Look first at Tyr12. It sits in a helix of the target, a transcriptional antiterminator from Gammaproteobacteria, and it offers a binder two things at once: an aromatic ring to pack against and a hydroxyl group to hydrogen-bond with. Two acids, Asp8 and Asp11, share its helical neighborhood, and Ile15 adds a greasy patch. Close by runs a strand with Phe80, Cys81, Val82 and Glu83, and then comes Trp84 in a loop. So what should a binder bring to a surface that is part acid, part ring and part strand edge?

Everything here, the structures as well as the shifts in binding, comes from a computer's prediction; nothing has been measured at the bench.

Target sequence: MTSHISCDAHDYFEIVCMRRSLIKVTTYNNQEYKGVPYSIDIIERKERLKIETYKGSESILLIDIIKLEAIGNKVTAHNFCVEW

Our binder is a nanobody, and its residues are numbered straight along the chain.

Starting binder sequence: QVQLQESGGGLVQAGGSLRLSCAASGHTSSIYAMGWFRQAPGKEREFVGAIYMDSGIRSYADSVKDRFTISRDNAKNTVYLEMNNLKPEDTAVYYCAAILERVPFPNDPSLYNYWGQGTQVTVSS

In the starting model, the binder's Tyr52, Ser55, Ile57, Arg58 and Ser59, all in CDR2, reach the target's helix and strand. Tyr32 in CDR1 hydrogen-bonds to Asp8. In CDR3, Arg102 forms a salt bridge with Asp11, while Pro104 and Phe105 pack nearby. This is the current lead. Now we change it, and each time you should guess before you read the answer.

Q: Pro104 is in CDR3 and rests against the target's Asp11. Explain whether the P104L mutant gains or loses predicted affinity compared with the current lead.

A: Neither; predicted affinity is about the same, and the lead stays. Leu104 touches far more than proline did: Asp8, Asp11, Tyr12 and Ile15, with a hydrogen bond from its own backbone to Tyr12. Yet elsewhere the binder's Tyr52 stops packing on Tyr12, Ser55 loses its hydrogen bond to Asp8, and Ser59 loses its bond to Tyr12. The likely reading is that gains and losses cancel.

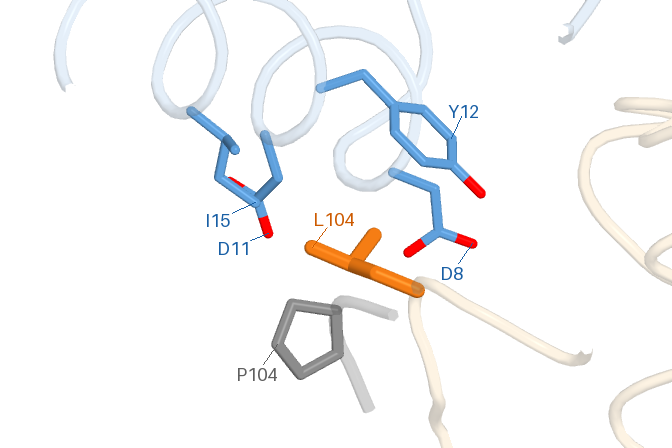
P104L in close-up, with the old side chain in gray, the new one in orange and the target's Asp8, Asp11, Tyr12 and Ile15 in blue. The close-ups each come from a single predicted structure, whose polar contacts are dashed; the discussion ignores those that don't recur across predictions.

Q: Asp54 is in CDR2, next to residues that touch the target, but makes no lasting contact itself. Would D54H strengthen the predicted grip?

A: No, predicted binding stays roughly where it was, and the lead is unchanged. Aspartate had no steady partner on the target, and His54 finds none either. A side chain with no partner before or after probably has little to win or lose.

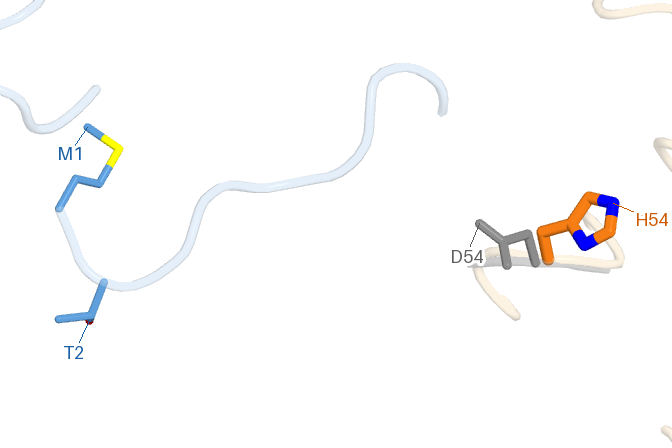
D54H in close-up, with the target's Met1 and Thr2 drawn.

Q: Now two changes together, Y32N in CDR1 and R102E in CDR3. Tyr32 hydrogen-bonds to the target's Asp8, and Arg102 pairs with its Asp11. Does this double mutant impair predicted binding?

A: Yes, binding is predicted to be impaired, so the lead stays. Asn32 and Glu102 both end up without a steady contact, and the binder's Tyr52 also loses its hydrogen bond to Tyr12. Replacing a positive charge with a negative one beside acids looks unfavorable, but the pair was changed together, so we can't yet say which change costs more.

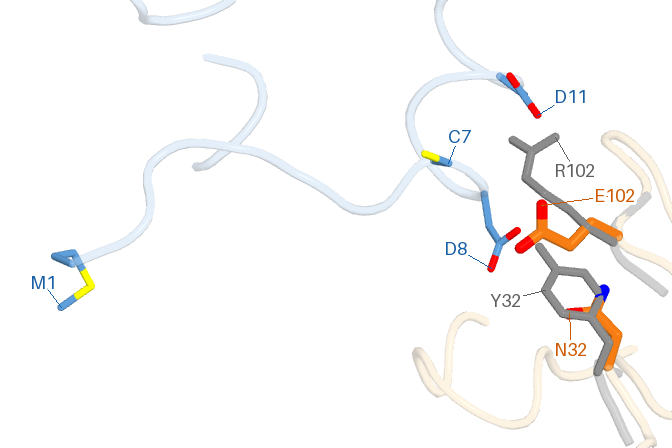
Y32N and R102E in close-up, with the target's Met1, Cys7, Asp8 and Asp11 drawn.

Q: Try histidine at two places, Y32H in CDR1 and P104H in CDR3. Tell me plainly whether this mutant helps or harms predicted binding.

A: Neither, really; the prediction is level and the lead holds. His32 keeps only a marginal touch on Asp8 where tyrosine had a hydrogen bond. His104 still packs on Asp11 and adds a hydrogen bond to it, while the binder's Arg102 picks up a salt bridge with Asp8. New polar contacts with the acids may make up for the one that is lost.

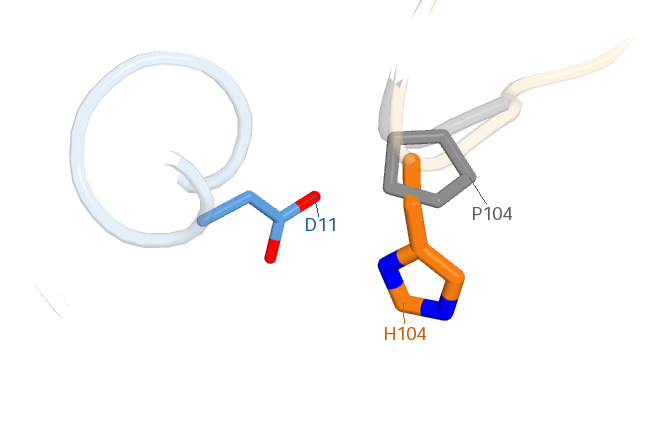
P104H, from the Y32H and P104H mutant, in close-up with the target's Asp11 drawn.

Q: Leu100 is in CDR3 but has no steady contact with the target. Explain whether L100T gains or loses predicted affinity.

A: Neither; affinity is predicted to be conserved, and we keep the same lead. Thr100 is smaller and more polar than leucine, but it too stays out of contact. With no interface role at stake, little change is what we might expect.

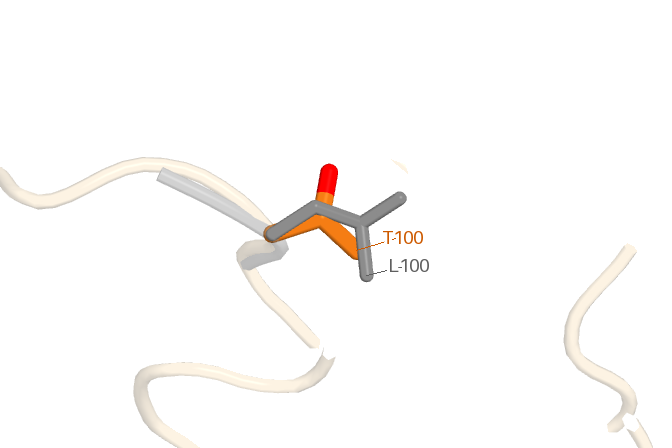
L100T in close-up, where no target residue is close enough to be drawn.

Q: Consider Y52K in CDR2 with F105I in CDR3. Tyr52 packs on the target's Asp8 and Tyr12 and hydrogen-bonds to Tyr12; Phe105 packs on Asp11, Tyr12 and Ile15. Would this mutant be predicted to hold the target more strongly?

A: No, the grip is predicted to weaken, and the lead stays put. That may surprise you, because Lys52 gains a salt bridge with Asp11 and a hydrogen bond to the backbone of Asp8. But it gives up tyrosine's hydrogen bond to Tyr12. Ile105 keeps Tyr12 and Ile15 but leaves Asp11, and the binder's Arg58 and Tyr60 each lose a contact with Glu83. An added charge pair apparently doesn't make up for all this, though the two changes can't be separated.

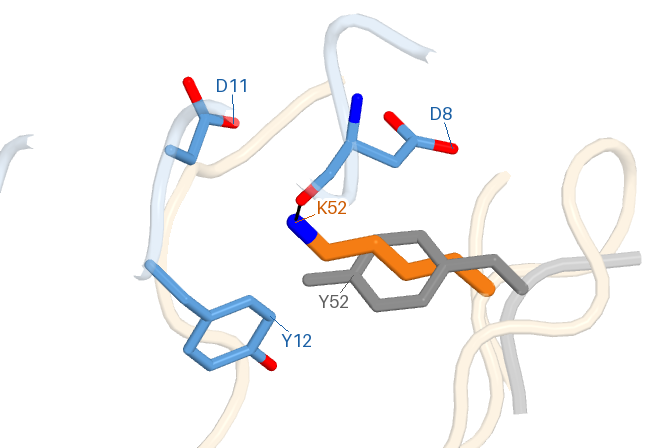
Y52K, from the Y52K and F105I mutant, in close-up with the target's Asp8, Asp11 and Tyr12 drawn.

Q: Here is R102E again, this time alone. The CDR3 arginine makes a salt bridge with the target's Asp11. Does reversing its charge impair predicted binding?

A: No; binding is predicted to be left about intact, and the lead is not replaced. The salt bridge goes, and Glu102 now lies near Asp8, a like charge. On charge alone we would expect a penalty, so the contacts don't explain the level result. It does suggest that the earlier loss with Y32N needed more than this one change.

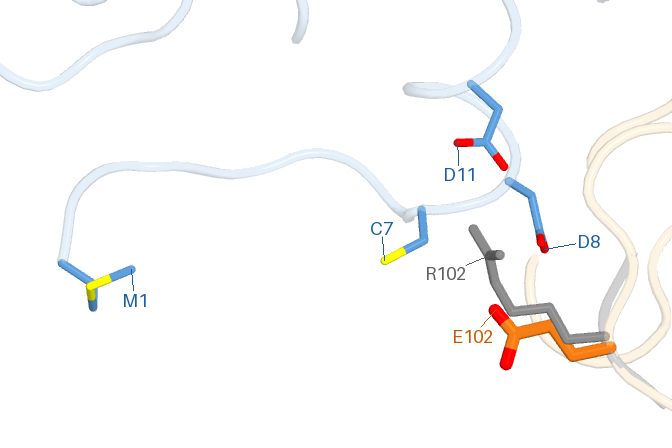
R102E in close-up, with the target's Met1, Cys7, Asp8 and Asp11 drawn.

Q: Next, D54G in CDR2 with R102K in CDR3. Lysine keeps the positive charge. Tell me plainly whether the mutant helps or harms predicted binding.

A: Neither; it is predicted to match the lead, which remains. Gly54 makes no steady contact, just like the aspartate before it. Lys102 loses the salt bridge with Asp11 and only grazes Cys7. So the same charge doesn't guarantee the same partner, and in this background the Asp11 salt bridge seems dispensable.

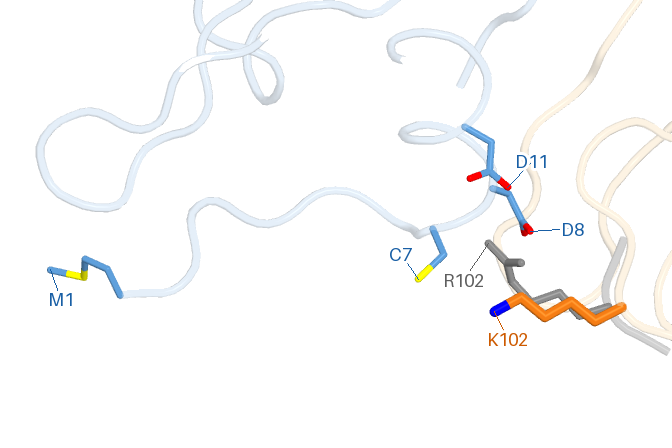
R102K, from the D54G and R102K mutant, in close-up with the target's Met1, Cys7, Asp8 and Asp11 drawn.

Q: Arg58 in CDR2 lies along the target's strand. It pairs backbone to backbone with Glu83, packs on it and forms a salt bridge with it. Explain whether R58Y gains or loses predicted affinity.

A: It loses affinity, by prediction, and the lead stands. Tyr58 keeps the backbone pairing and the packing, and it still hydrogen-bonds to Glu83. What it can't keep is the salt bridge, because tyrosine carries no positive charge. That is the likeliest cost, since this change was made alone.

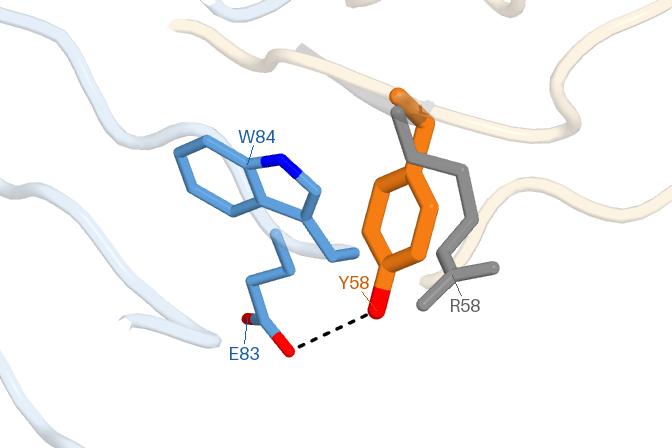
R58Y in close-up, with the target's Glu83 and Trp84 drawn.

Q: Two CDR3 prolines change at once, P104T and P106Y. Pro104 packs on the target's Asp11, and Pro106 makes only slight contact with Tyr12. Would this strengthen predicted binding?

A: No, it is predicted to weaken it, and the lead carries on. Thr104 hardly meets Asp11, and Tyr106 has no steady contact. Around them, the binder's Phe105 leaves Asp11 for Arg19, Arg102 gains a salt bridge with Asp8, and Asn107 hydrogen-bonds to the backbone of Ala77. With contacts both won and lost, the list doesn't clearly explain the result, nor does it say which change matters.

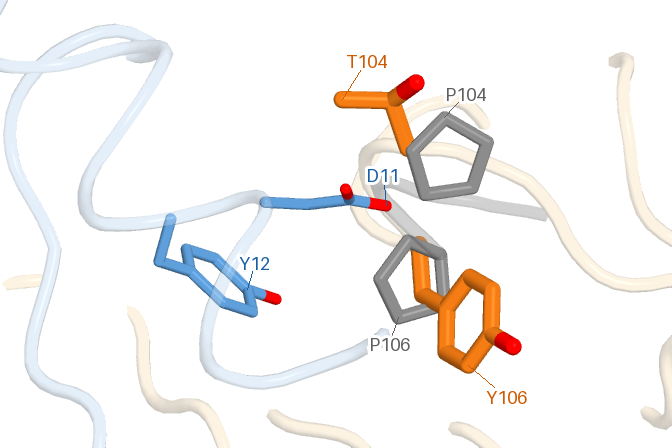
P104T and P106Y in close-up, with the target's Asp11 and Tyr12 drawn.

Q: Ile57 in CDR2 packs on the target's Asp8, Ala9 and Trp84. Pair I57S with R102A in CDR3, which removes the arginine's charge. Does this impair predicted binding?

A: Yes, severely, and the lead is kept. The model no longer places the binder reliably, so there are no new contacts to interpret. Serine is smaller and more polar than isoleucine, which suits packing on Trp84 poorly. Still, the two changes came together, and neither can be blamed alone.

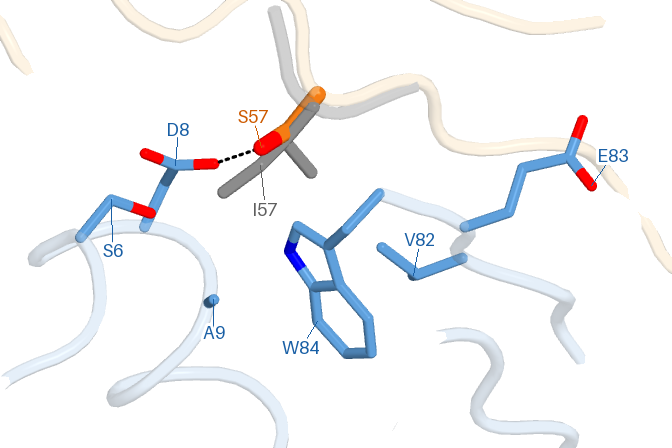
I57S, from the I57S and R102A mutant, in close-up with target residues including Asp8, Ala9 and Trp84 drawn.

Q: Stay in CDR2 for Y52E and S59W. Both Tyr52 and Ser59 hydrogen-bond to the target's Tyr12. Tell me plainly whether this mutant helps or harms predicted binding.

A: Harms, and by a large margin in the prediction; the lead remains. Again no trustworthy placement comes out. Glu52 would put a negative charge where tyrosine packed on Asp8, a plausible source of trouble. The bulky tryptophan may contribute too, and nothing here separates them.

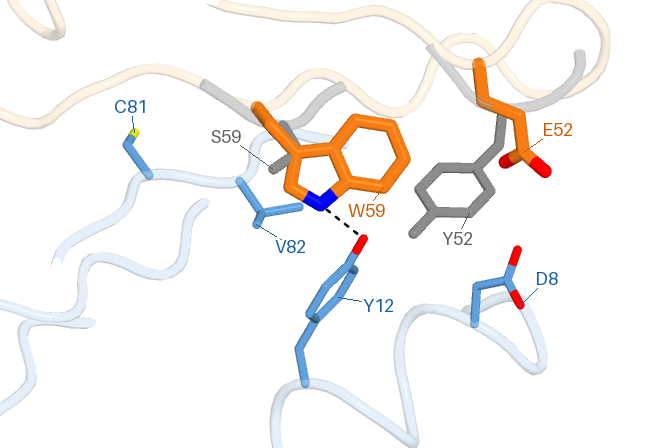
Y52E and S59W in close-up, with the target's Asp8, Tyr12, Cys81 and Val82 drawn.

Q: Same loop, different pair: I57A and S59H. One side chain shrinks and the other grows. Explain whether the mutant gains or loses predicted affinity.

A: It gains affinity, plainly, in the prediction, and it becomes the current lead. Ala57 keeps Trp84 but lets go of Asp8 and Ala9. His59 keeps the hydrogen bond to Tyr12 and also packs on Tyr12, Phe80 and Val82. Two hydrogen bonds vanish, from the binder's Tyr32 to Asp8 and from its Tyr60 to Glu83. The new aromatic packing of histidine is a reasonable explanation, though the pair shares the credit.

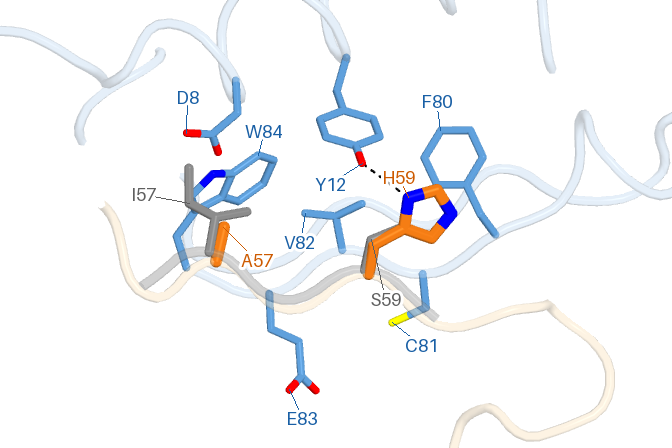
I57A and S59H in close-up, with target residues including Tyr12, Phe80, Val82 and Trp84 drawn.

Q: Let us repeat P104L in CDR3, now on the new lead with Ala57 and His59. Would it strengthen predicted binding here?

A: No, it is predicted to weaken it greatly, and the lead stays. Leu104 makes the same contacts as before, with Asp8, Asp11, Tyr12 and Ile15. The binder's Tyr32, Tyr60 and Arg102 even gain polar contacts. But Tyr52 stops packing on Tyr12, Ser55 loses Asp8, and Ala57 loses Trp84. Those CDR2 losses may matter, yet the contacts don't fully account for so large a drop. The same change can fare differently in a different background.

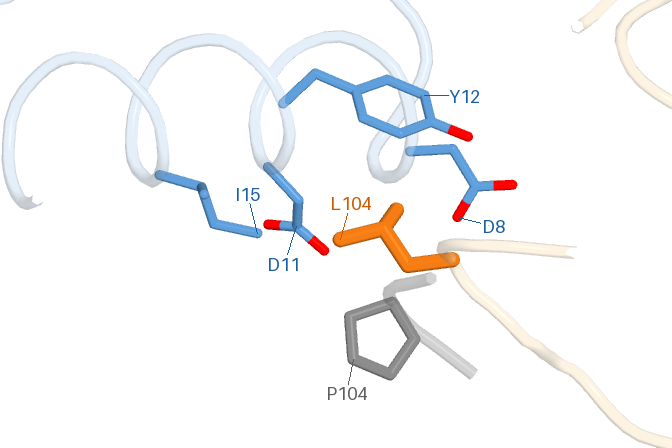
P104L in the Ala57 and His59 background, with the target's Asp8, Asp11, Tyr12 and Ile15 drawn.

Q: Phe105 in CDR3 packs on the target's Asp11, Tyr12 and Ile15. Does F105L impair predicted binding?

A: No, binding is predicted to improve plainly, and this mutant becomes the current lead. Leu105 holds on to Tyr12 and Ile15 and gives up Asp11, while the binder's Arg102 adds packing on Cys7. Leucine is smaller but still greasy, so it probably keeps the contacts that suit it and drops the one with a charged acid.

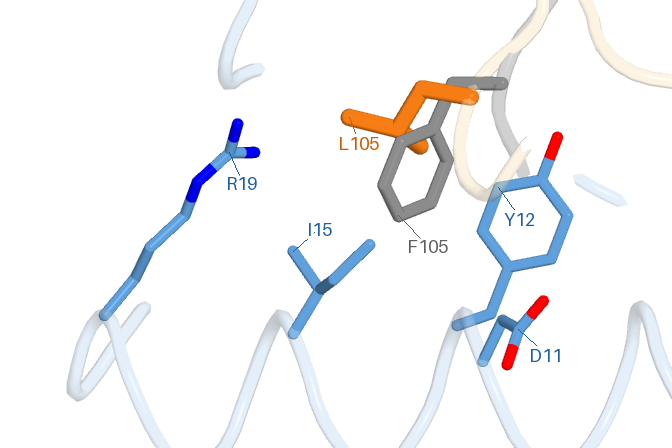
F105L in close-up, with the target's Asp11, Tyr12, Ile15 and Arg19 drawn.

Q: Return to Tyr52 in CDR2 and Arg102 in CDR3, with Y52D and R102G. Tyr52 packs on the target's Asp8 and Tyr12; Arg102 pairs with Asp11 and packs on Cys7. Tell me plainly whether this helps or harms predicted binding.

A: Harms, and heavily, according to the prediction; the lead is not replaced. The model gives no dependable placement. Asp52 trades an aromatic ring for a negative charge near Asp8, which probably hurts, but losing the arginine's side chain at the same moment leaves the blame shared.

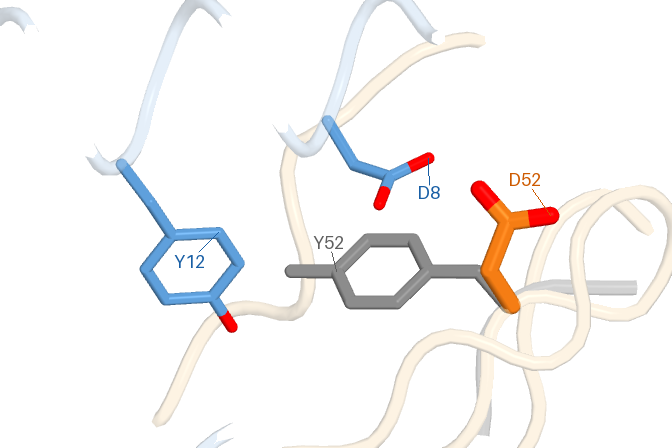
Y52D, from the Y52D and R102G mutant, laid onto the earlier design's pose with the target's Asp8 and Tyr12 drawn.

So where do we stand? The overall best is the mutant with I57A, S59H and F105L together, predicted to bind far better than the starting design.

Final binder sequence: QVQLQESGGGLVQAGGSLRLSCAASGHTSSIYAMGWFRQAPGKEREFVGAIYMDSGARHYADSVKDRFTISRDNAKNTVYLEMNNLKPEDTAVYYCAAILERVPLPNDPSLYNYWGQGTQVTVSS

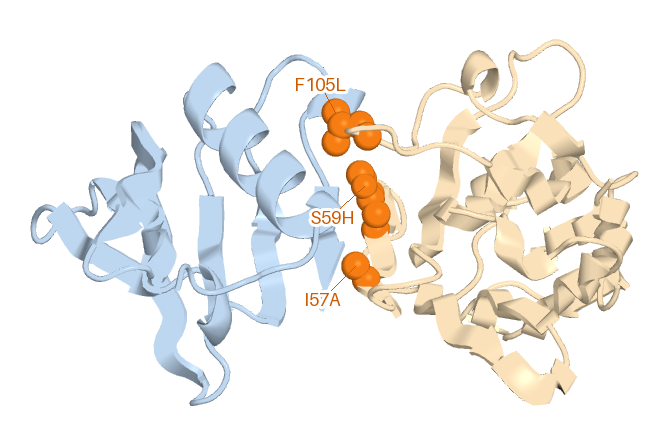
The whole final complex, with the target in pale blue, the binder in pale orange and the side chains that differ from the start as orange spheres.

What, then, does this target want from a binder? Around Tyr12, the predictions favor an aromatic, hydrogen-bonding residue at binder position 52. Tyrosine serves there, and every mutant replacing it, with lysine, glutamate or aspartate, fares worse, though always alongside a second change. At 59, histidine looks suited to both hydrogen-bonding with Tyr12 and packing on it and Phe80. At 57, a small alanine against Trp84 works in company with that histidine; serine appeared only in a failing pair.

At 58, keep the positive charge for Glu83: this is the clearest single lesson, because tyrosine alone costs affinity in the prediction. At 105, a greasy leucine on Tyr12 and Ile15 is favored over phenylalanine, in the improved background at least. At 104, keep proline: leucine is neutral in one background and very harmful in the other, despite its extra contacts.

Arginine at 102 meets Asp11 and Cys7 in the final model, but its role remains uncertain. Glutamate alone was tolerated in the starting background, while glycine and alanine appeared only in failing pairs. Positions 54 and 100 touch nothing steadily, and changing them brought no predicted gain. Above all, be wary of counting contacts: more of them did not always mean a better predicted binder.